# Point mutations in a minibinder against a Roseobacteraceae response regulator domain

The target was a response regulatory domain-containing protein from Roseobacteraceae: MSRRRAVMILEDEVLVAFDLAGIVEDEGCEVVGPYHDVPEALAALEDCVPDLAILDVNLGSNTSEPVAQKLETMKVPFAFVTGYSSGKAKVPARFPEAPCLPKPVQPREIVRLMRDELERSDSDG

The starting design was a minibinder of 64 residues: NEEEIRRRERLLRRMEIQAPIIERFVQSKQRNGNPLTEDDILYIQRFQDRFARLKREYRELLAQ

Folding the sequences together gives this model.
Amino acid sequence: MSRRRAVMILEDEVLVAFDLAGIVEDEGCEVVGPYHDVPEALAALEDCVPDLAILDVNLGSNTSEPVAQKLETMKVPFAFVTGYSSGKAKVPARFPEAPCLPKPVQPREIVRLMRDELERSDSDG
Amino acid sequence: NEEEIRRRERLLRRMEIQAPIIERFVQSKQRNGNPLTEDDILYIQRFQDRFARLKREYRELLAQ
Repeated sequence: MSRRRAVMILEDEVLVAFDLAGIVEDEGCEVVGPYHDVPEALAALEDCVPDLAILDVNLGSNTSEPVAQKLETMKVPFAFVTGYSSGKAKVPARFPEAPCLPKPVQPREIVRLMRDELERSDSDG
Repeated sequence: NEEEIRRRERLLRRMEIQAPIIERFVQSKQRNGNPLTEDDILYIQRFQDRFARLKREYRELLAQ
């Protein structure tokens, strides 16, 4: 089996979702999704365990927190992206340790995040 | 041979899915009365660059 890492993307803005997917693919990882709402993402997690998830904080009328909570129970690392500049006020209070990046996402910051989180996983192997 | 045909079909399907995305995004902004922001233009440009790469990959596969 390939050792290719799988990165889940949850983002309701299609153009942003494909931008993130492109960055993930450029790093040689497989994209799980992208998914555009909570039910789709939760359904996918019943069938797979990604190595990392990138979650938009807000998905229009609701938040990605239910997906983040599921990922936490599965012990899958995740990070948030947020649509407003401040960043500090946008991390969900329930997940204060999760990384959070402002949109528009800088490709270098996503690459750094992916390498940091996926390298930590490799150090156990 | 069969594997090459399947790869061509996957690339073509990806192009068909991706081609309308910018237009749908812009139409959504227009329907909501939202002008394109500098961030929107950045995302559009990055998508266009990636779509151009996808088209080149497909073209190169056909040339084999």

The site lay mainly along one target helix, with hydrophobic V14, L15, V16 and F18 at one end, acidic D19 and small G22 in the middle, and acidic E25 and D26 at the other end. Beside it ran a stretch of the target containing P104, V105 and P107. The binder covered this surface with two helices. Helix 1 faced target V14, F18, E25 and L15, while helix 2 extended from target P104, past L15 and D19, to D26.

Structures and outcomes alike were computed rather than measured, with each mutation judged by comparing the scores of modelled interfaces. Every mutant was made from the current lead, the best design up to that point, which at first was the starting design.

## F47E

The F47E mutant ranked far lower than the starting design. Binder F47, on helix 2, had rested against target L15 and F18, and with glutamate in its place the complex could not be modelled reliably. The mutation probably removed useful hydrophobic surface while placing a negative charge among nonpolar groups, close to the acidic target D19. It was discarded.

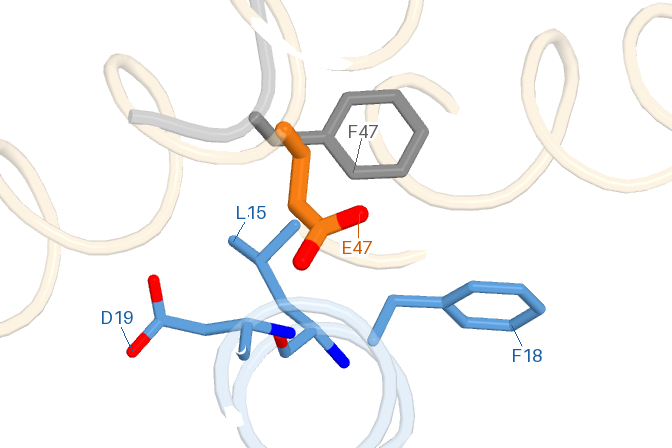
F47E overlaid on the earlier pose near target L15, F18 and D19, with the old side chain in gray, the new one in orange and target residues in blue. Dashes in these pictures mark polar contacts in a single prediction; the text counts only contacts that most of the models share.

## R50Y

R50Y gave a poorer predicted binder and was not kept. Binder R50, on helix 2, had lain across target G22, hydrogen bonded to its backbone and formed a salt bridge with target D26. The mutant had no dependable pose. Because glycine leaves the helix surface open, a long, flexible arginine can lie over it and still reach a carboxylate, whereas tyrosine is rigid and uncharged.

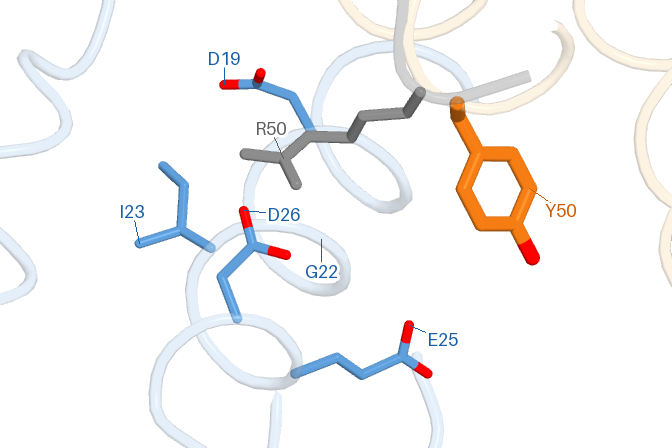
R50Y superimposed on the earlier pose, with target D19, G22, I23, E25 and D26.

## Y43W

Y43W was inferior by the score, and the starting design remained the lead. Binder Y43, on helix 2, had packed against target L15, V16, D19 and P104 and made a hydrogen bond to the backbone of target V105. The tryptophan mutant's placement was uncertain. Tryptophan is also aromatic, but it is wider and lacks the terminal hydroxyl, so it probably could not reproduce this combination of packing and hydrogen bonding.

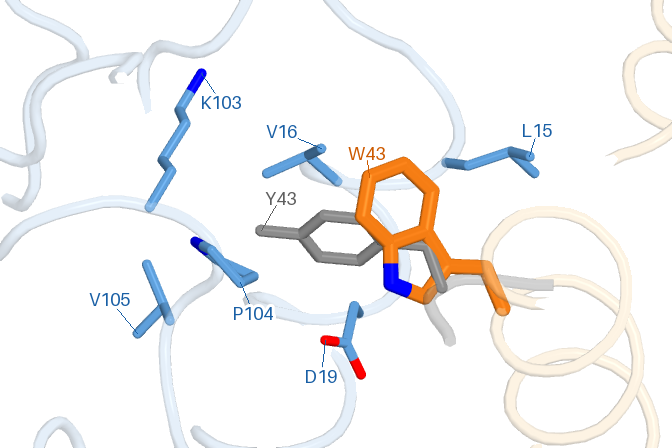
Y43W among target L15, V16, D19, P104 and V105.

## R24K

The R24K mutant scored about level with the current lead and did not replace it. Neither arginine nor lysine at this helix 1 position made persistent contact with the target, although binder I21 picked up packing against target L15. Little change is the usual expectation when a charge is conserved outside the interface.

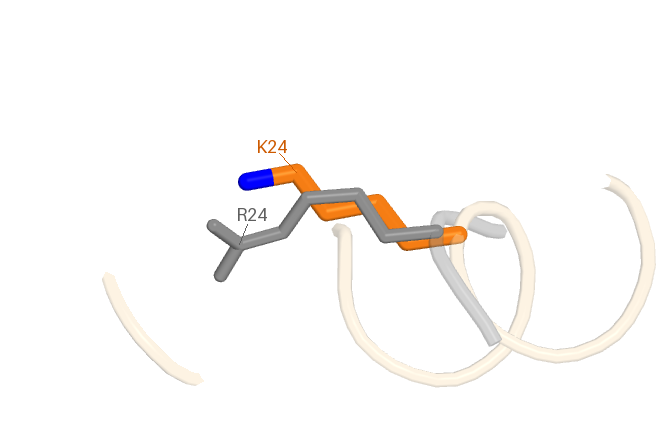
R24K, with no target residue near enough to be shown.

## R46I

R46I was predicted to be damaging and was set aside. Binder R46, on helix 2, had linked the two parts of the site, forming a salt bridge with target D19 while hydrogen bonding to the backbone of target V105 and packing against P107. No convincing pose emerged with isoleucine. Its short, branched hydrocarbon can offer packing but neither a charge nor a hydrogen bond, which likely accounted for the decline.

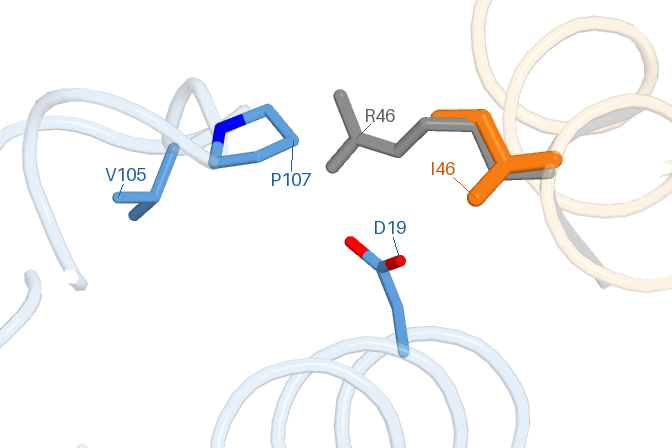
R46I beside target D19, V105 and P107.

## Q45E

The Q45E mutant ranked higher than the starting design and became the current lead. Binder position 45, on helix 2, had no lasting contact with the target as either glutamine or glutamate, so the contacts did not explain the gain. An indirect effect on the binder's helix or charge distribution was possible but untested.

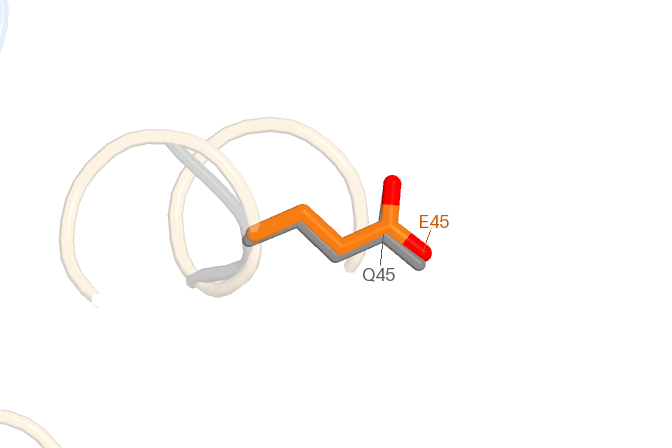
Q45E, with no target residue within drawing range.

## R50Y in the Q45E background

Added to the new lead, R50Y scored far below it and was again rejected. Binder R50 had still been contacting target G22 and pairing with D26, and the tyrosine mutant again lacked a trustworthy pose. A decline in both backgrounds strengthened the inference that this acidic part of the target favored arginine's charge and reach.

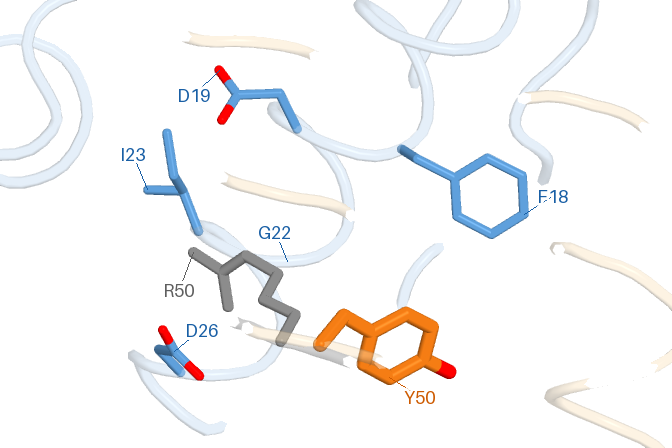
R50Y in the Q45E background, overlaid on the earlier pose near target F18, D19, G22, I23 and D26.

## P20G

P20G was predicted to be tolerated, leaving the rank essentially unchanged, and was not adopted. Binder P20, in helix 1, had made no consistent target contact. The glycine only grazed target L15, and the binder took up a different pose. Proline constrains a backbone whereas glycine loosens it, which may have allowed the rearrangement. A similar score therefore did not imply a similar complex.

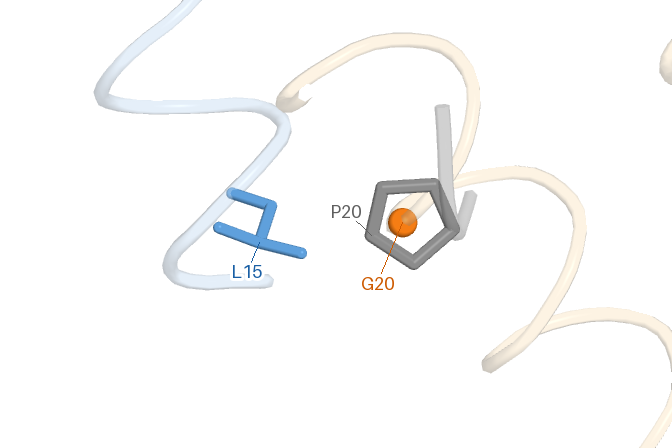
P20G near target L15, with the old binder superimposed on the new pose.

## F47L

F47L produced a much poorer predicted binder, so the Q45E lead stood. The packing of binder F47 against target L15 and F18 gave way to a complex with no well-defined pose. Since leucine failed as glutamate had, an unwelcome charge could not be the whole explanation at this position. The size and flat face of the aromatic ring probably mattered, either against the target or in supporting the binder's own helices.

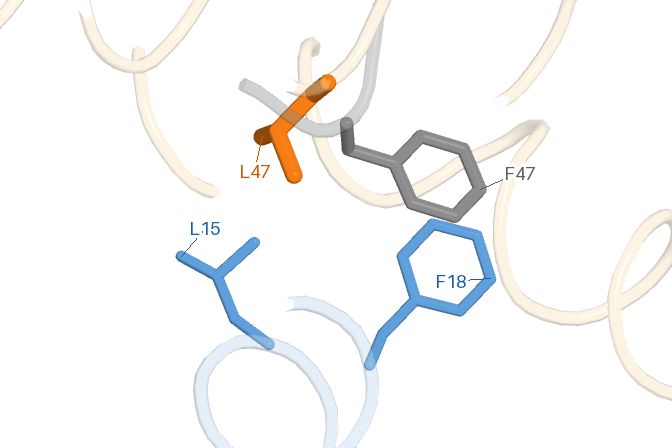
F47L next to target L15 and F18.

## R46F

The R46F mutant was greatly inferior by the score and was dropped. Phenylalanine could supply neither the salt bridge from binder R46 to target D19 nor the hydrogen bond to the backbone of target V105, and the mutant could not be placed with confidence. Together with R46I, this suggested that nonpolar bulk near target P107, whether branched or aromatic, was no substitute for arginine's polar tip.

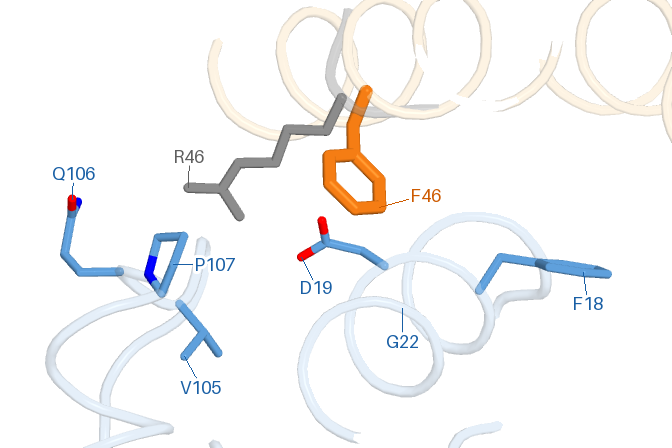
R46F laid over the earlier pose, with target D19, V105, Q106 and P107 among the residues shown.

## R53H

R53H ranked far below the current lead and was not retained. Binder R53, roughly a turn beyond R50 on helix 2, had formed a salt bridge with target D26. The histidine mutant yielded no reliable pose. Histidine is shorter than arginine and mostly uncharged at neutral pH, so it probably could not sustain the ion pair, even with binder R50 available to the same aspartate.

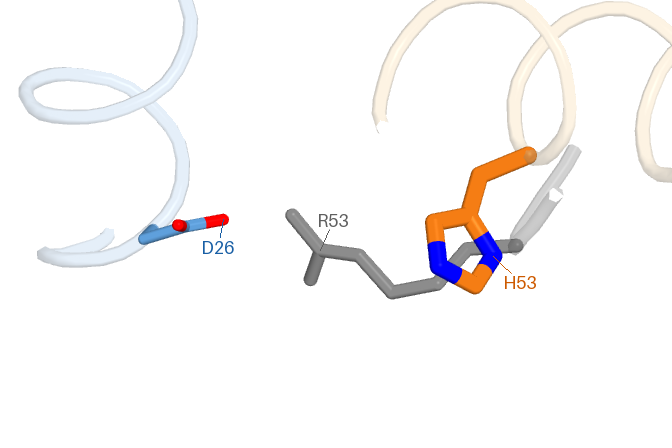
R53H and target D26.

## M15Y

M15Y was predicted to be strongly advantageous, and the M15Y/Q45E mutant became the current lead. Binder M15, on helix 1, had made no regular contact with the target, and the tyrosine itself only brushed target G22 and E25.

The larger changes lay elsewhere, because the pose shifted. Near the start of helix 1, binder E4 gained a salt bridge with target R4, and binder R7 came to pack against that same arginine despite their like charges. Meanwhile, binder I21 lost its packing with target V14, binder L42 with target P104, and binder F47 with target L15. The tyrosine may thus have acted by favoring a position in which more of helix 1 was engaged, although the contribution of each gained or lost contact could not be separated.

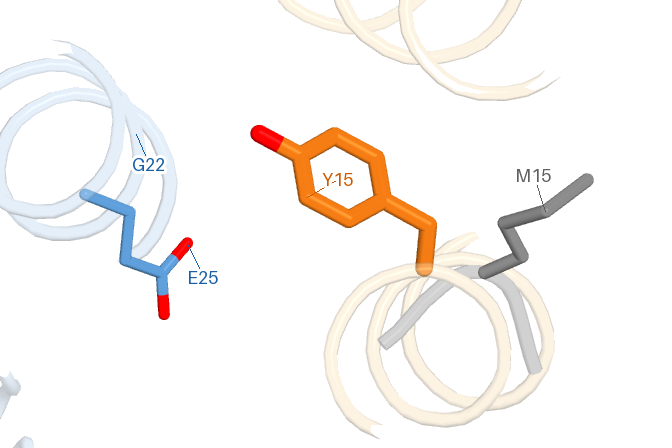
M15Y near target G22 and E25, with the old binder superimposed on the new pose.

## D39A

The D39A mutant ranked about the same as the current lead, which was kept. Binder D39, early in helix 2, had packed against target P104, whereas alanine made only a glancing contact. The aspartate had no salt bridge or hydrogen bond to the target to lose, and its peripheral packing apparently contributed little.

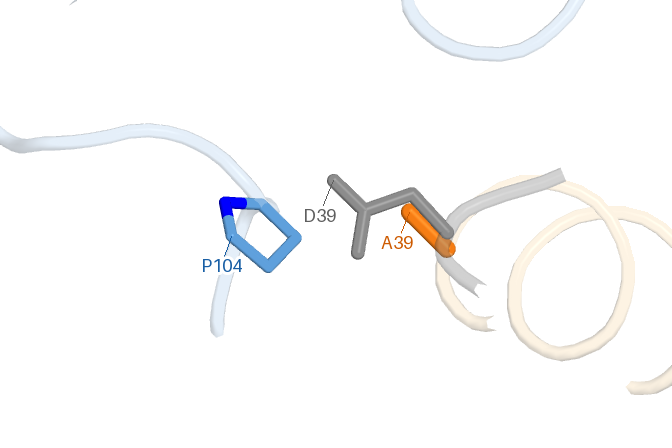
D39A beside target P104.

## R50L

R50L scored far below the current lead and was discarded. In the shifted pose, binder R50 had formed salt bridges with both target D19 and D26 while lying over G22. With leucine, no pose was well supported. Leucine could in principle cover a glycine but, like tyrosine, could not balance the flanking carboxylates. Every substitution tried here thus pointed to a need for a long, positive side chain.

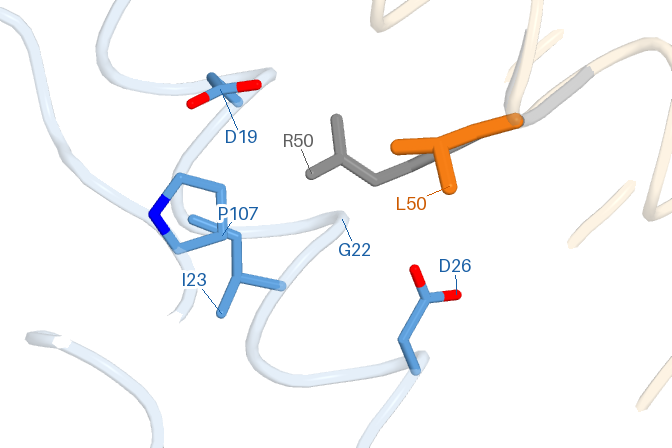
R50L overlaid on the earlier pose, with target D19, G22, I23, D26 and P107.

## R7Q

The R7Q mutant was a far poorer predicted binder and was not carried forward. Binder R7, on helix 1, had hydrogen bonded to the backbone of target E25 and C29, formed a salt bridge with target E30 and packed against target R4. Glutamine made only a hydrogen bond to target R4, and the salt bridge between binder E4 and that residue disappeared too. Removing the close approach of like charges might have seemed helpful, but any relief was apparently outweighed by the loss of the surrounding polar network.

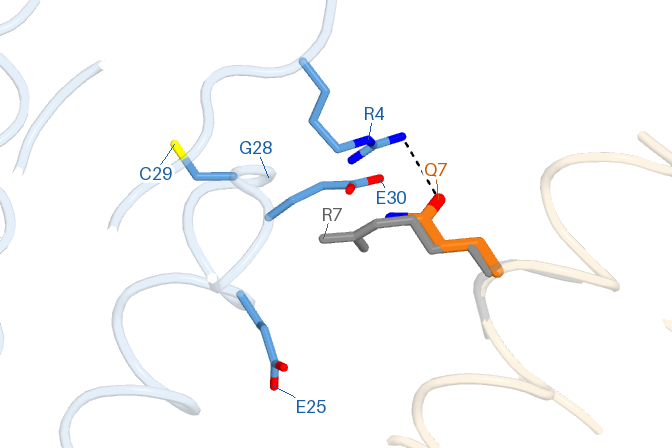
R7Q among target R4, E25, G28, C29 and E30.

## R14Y

R14Y was predicted to be severely damaging, leaving the lead unchanged. Binder R14, on helix 1, had formed a salt bridge with target E25, whereas tyrosine merely packed against that glutamate. Binder R7 also lost its hydrogen bond to the backbone of target C29. Contact with an acidic side chain was evidently not equivalent to pairing with its charge, and the disturbance seemed to spread along the helix.

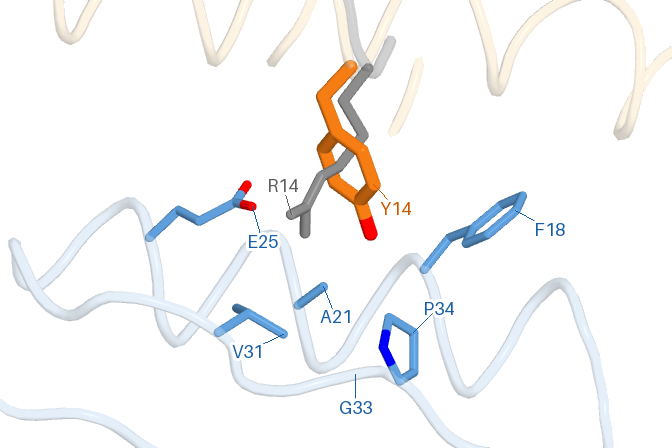
R14Y near target F18, A21, E25, V31 and P34.

## I22E

I22E ranked much lower than the current lead and was rejected. Binder I22, on helix 1, had packed against target L15 and F18, but glutamate kept only the L15 contact. Binder L42 regained target P104, while the hydrogen bonds from binder R7 to target C29 and from binder Y43 to target V105 were lost. A carboxylate on this hydrophobic patch is costly to strip of water, and it probably unsettled the fit on both sides.

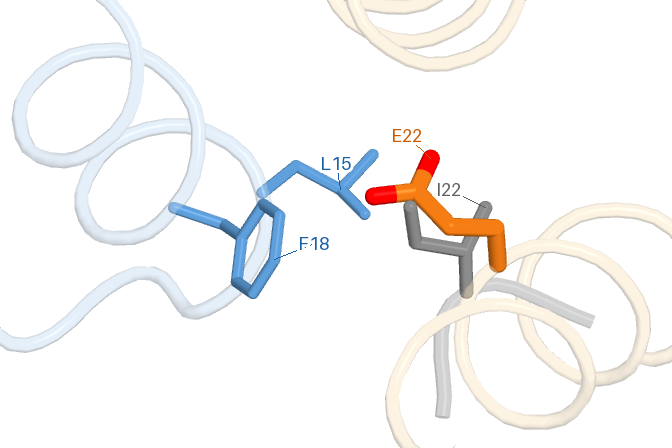
I22E against target L15 and F18.

## Y43N

The Y43N mutant scored below the current lead and was not adopted. Asparagine at binder position 43 still touched target L15, but lost tyrosine's packing against V16, D19 and P104 and its hydrogen bond to the V105 backbone. Binder R46 also lost its hydrogen bond to target V105. With both a larger and a smaller residue ranking lower, tyrosine's particular length and shape appeared to suit this niche, and may have helped position the neighboring arginine.

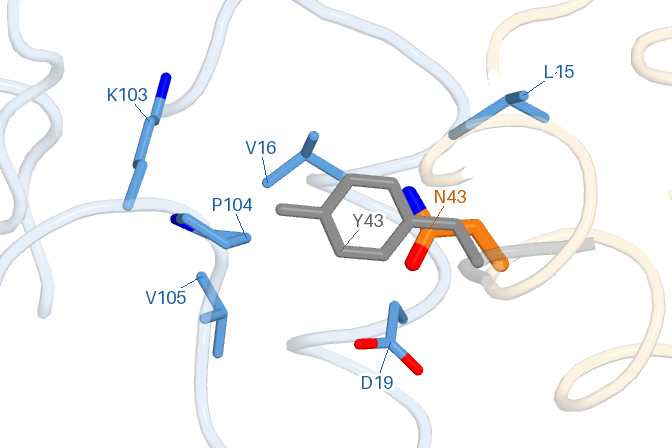
Y43N among target L15, V16, D19, P104 and V105.

## The final design

The best design overall was M15Y/Q45E, which ranked far higher than the starting design and had a confidently predicted interface.

Its sequence was: NEEEIRRRERLLRRYEIQAPIIERFVQSKQRNGNPLTEDDILYIERFQDRFARLKREYRELLAQ

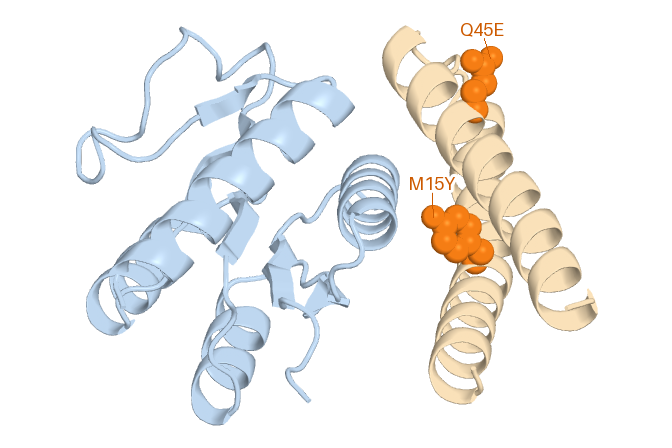
The whole final complex, with the target in pale blue, the binder in pale orange and the side chains changed by M15Y/Q45E as orange spheres.

## What the predictions favored at this site

The predictions favored arginines facing the target's acidic residues: binder R46 at D19, R50 between D19 and D26, R53 at D26, R14 at E25, and R7 at E30 and the nearby backbone. Every replacement tried at these positions ranked lower, whether aliphatic, aromatic or polar. Lysine was not tested at any of them, so the need for charge was not separated from the need for arginine's shape.

Around target L15 and F18, the predictions favored hydrophobic side chains such as binder I22 and disfavored glutamate. Phenylalanine was preferred at binder position 47, although that was tested only before the pose shifted and its contact with target L15 was lost. Between target L15 and P104, binder Y43 was preferred to both tryptophan and asparagine, probably because it combined packing with a hydrogen bond to the V105 backbone.

Binder positions 20, 24 and 39 tolerated the substitutions tried. The gains came from tyrosine at binder position 15, on the rim of the interface, and glutamate at position 45, outside it, and neither was explained by strong direct contact. Overall, the predictions favored exploring such outlying positions while preserving the arginines and the fitted aromatic residues, and keeping negative charge off the target's hydrophobic patch.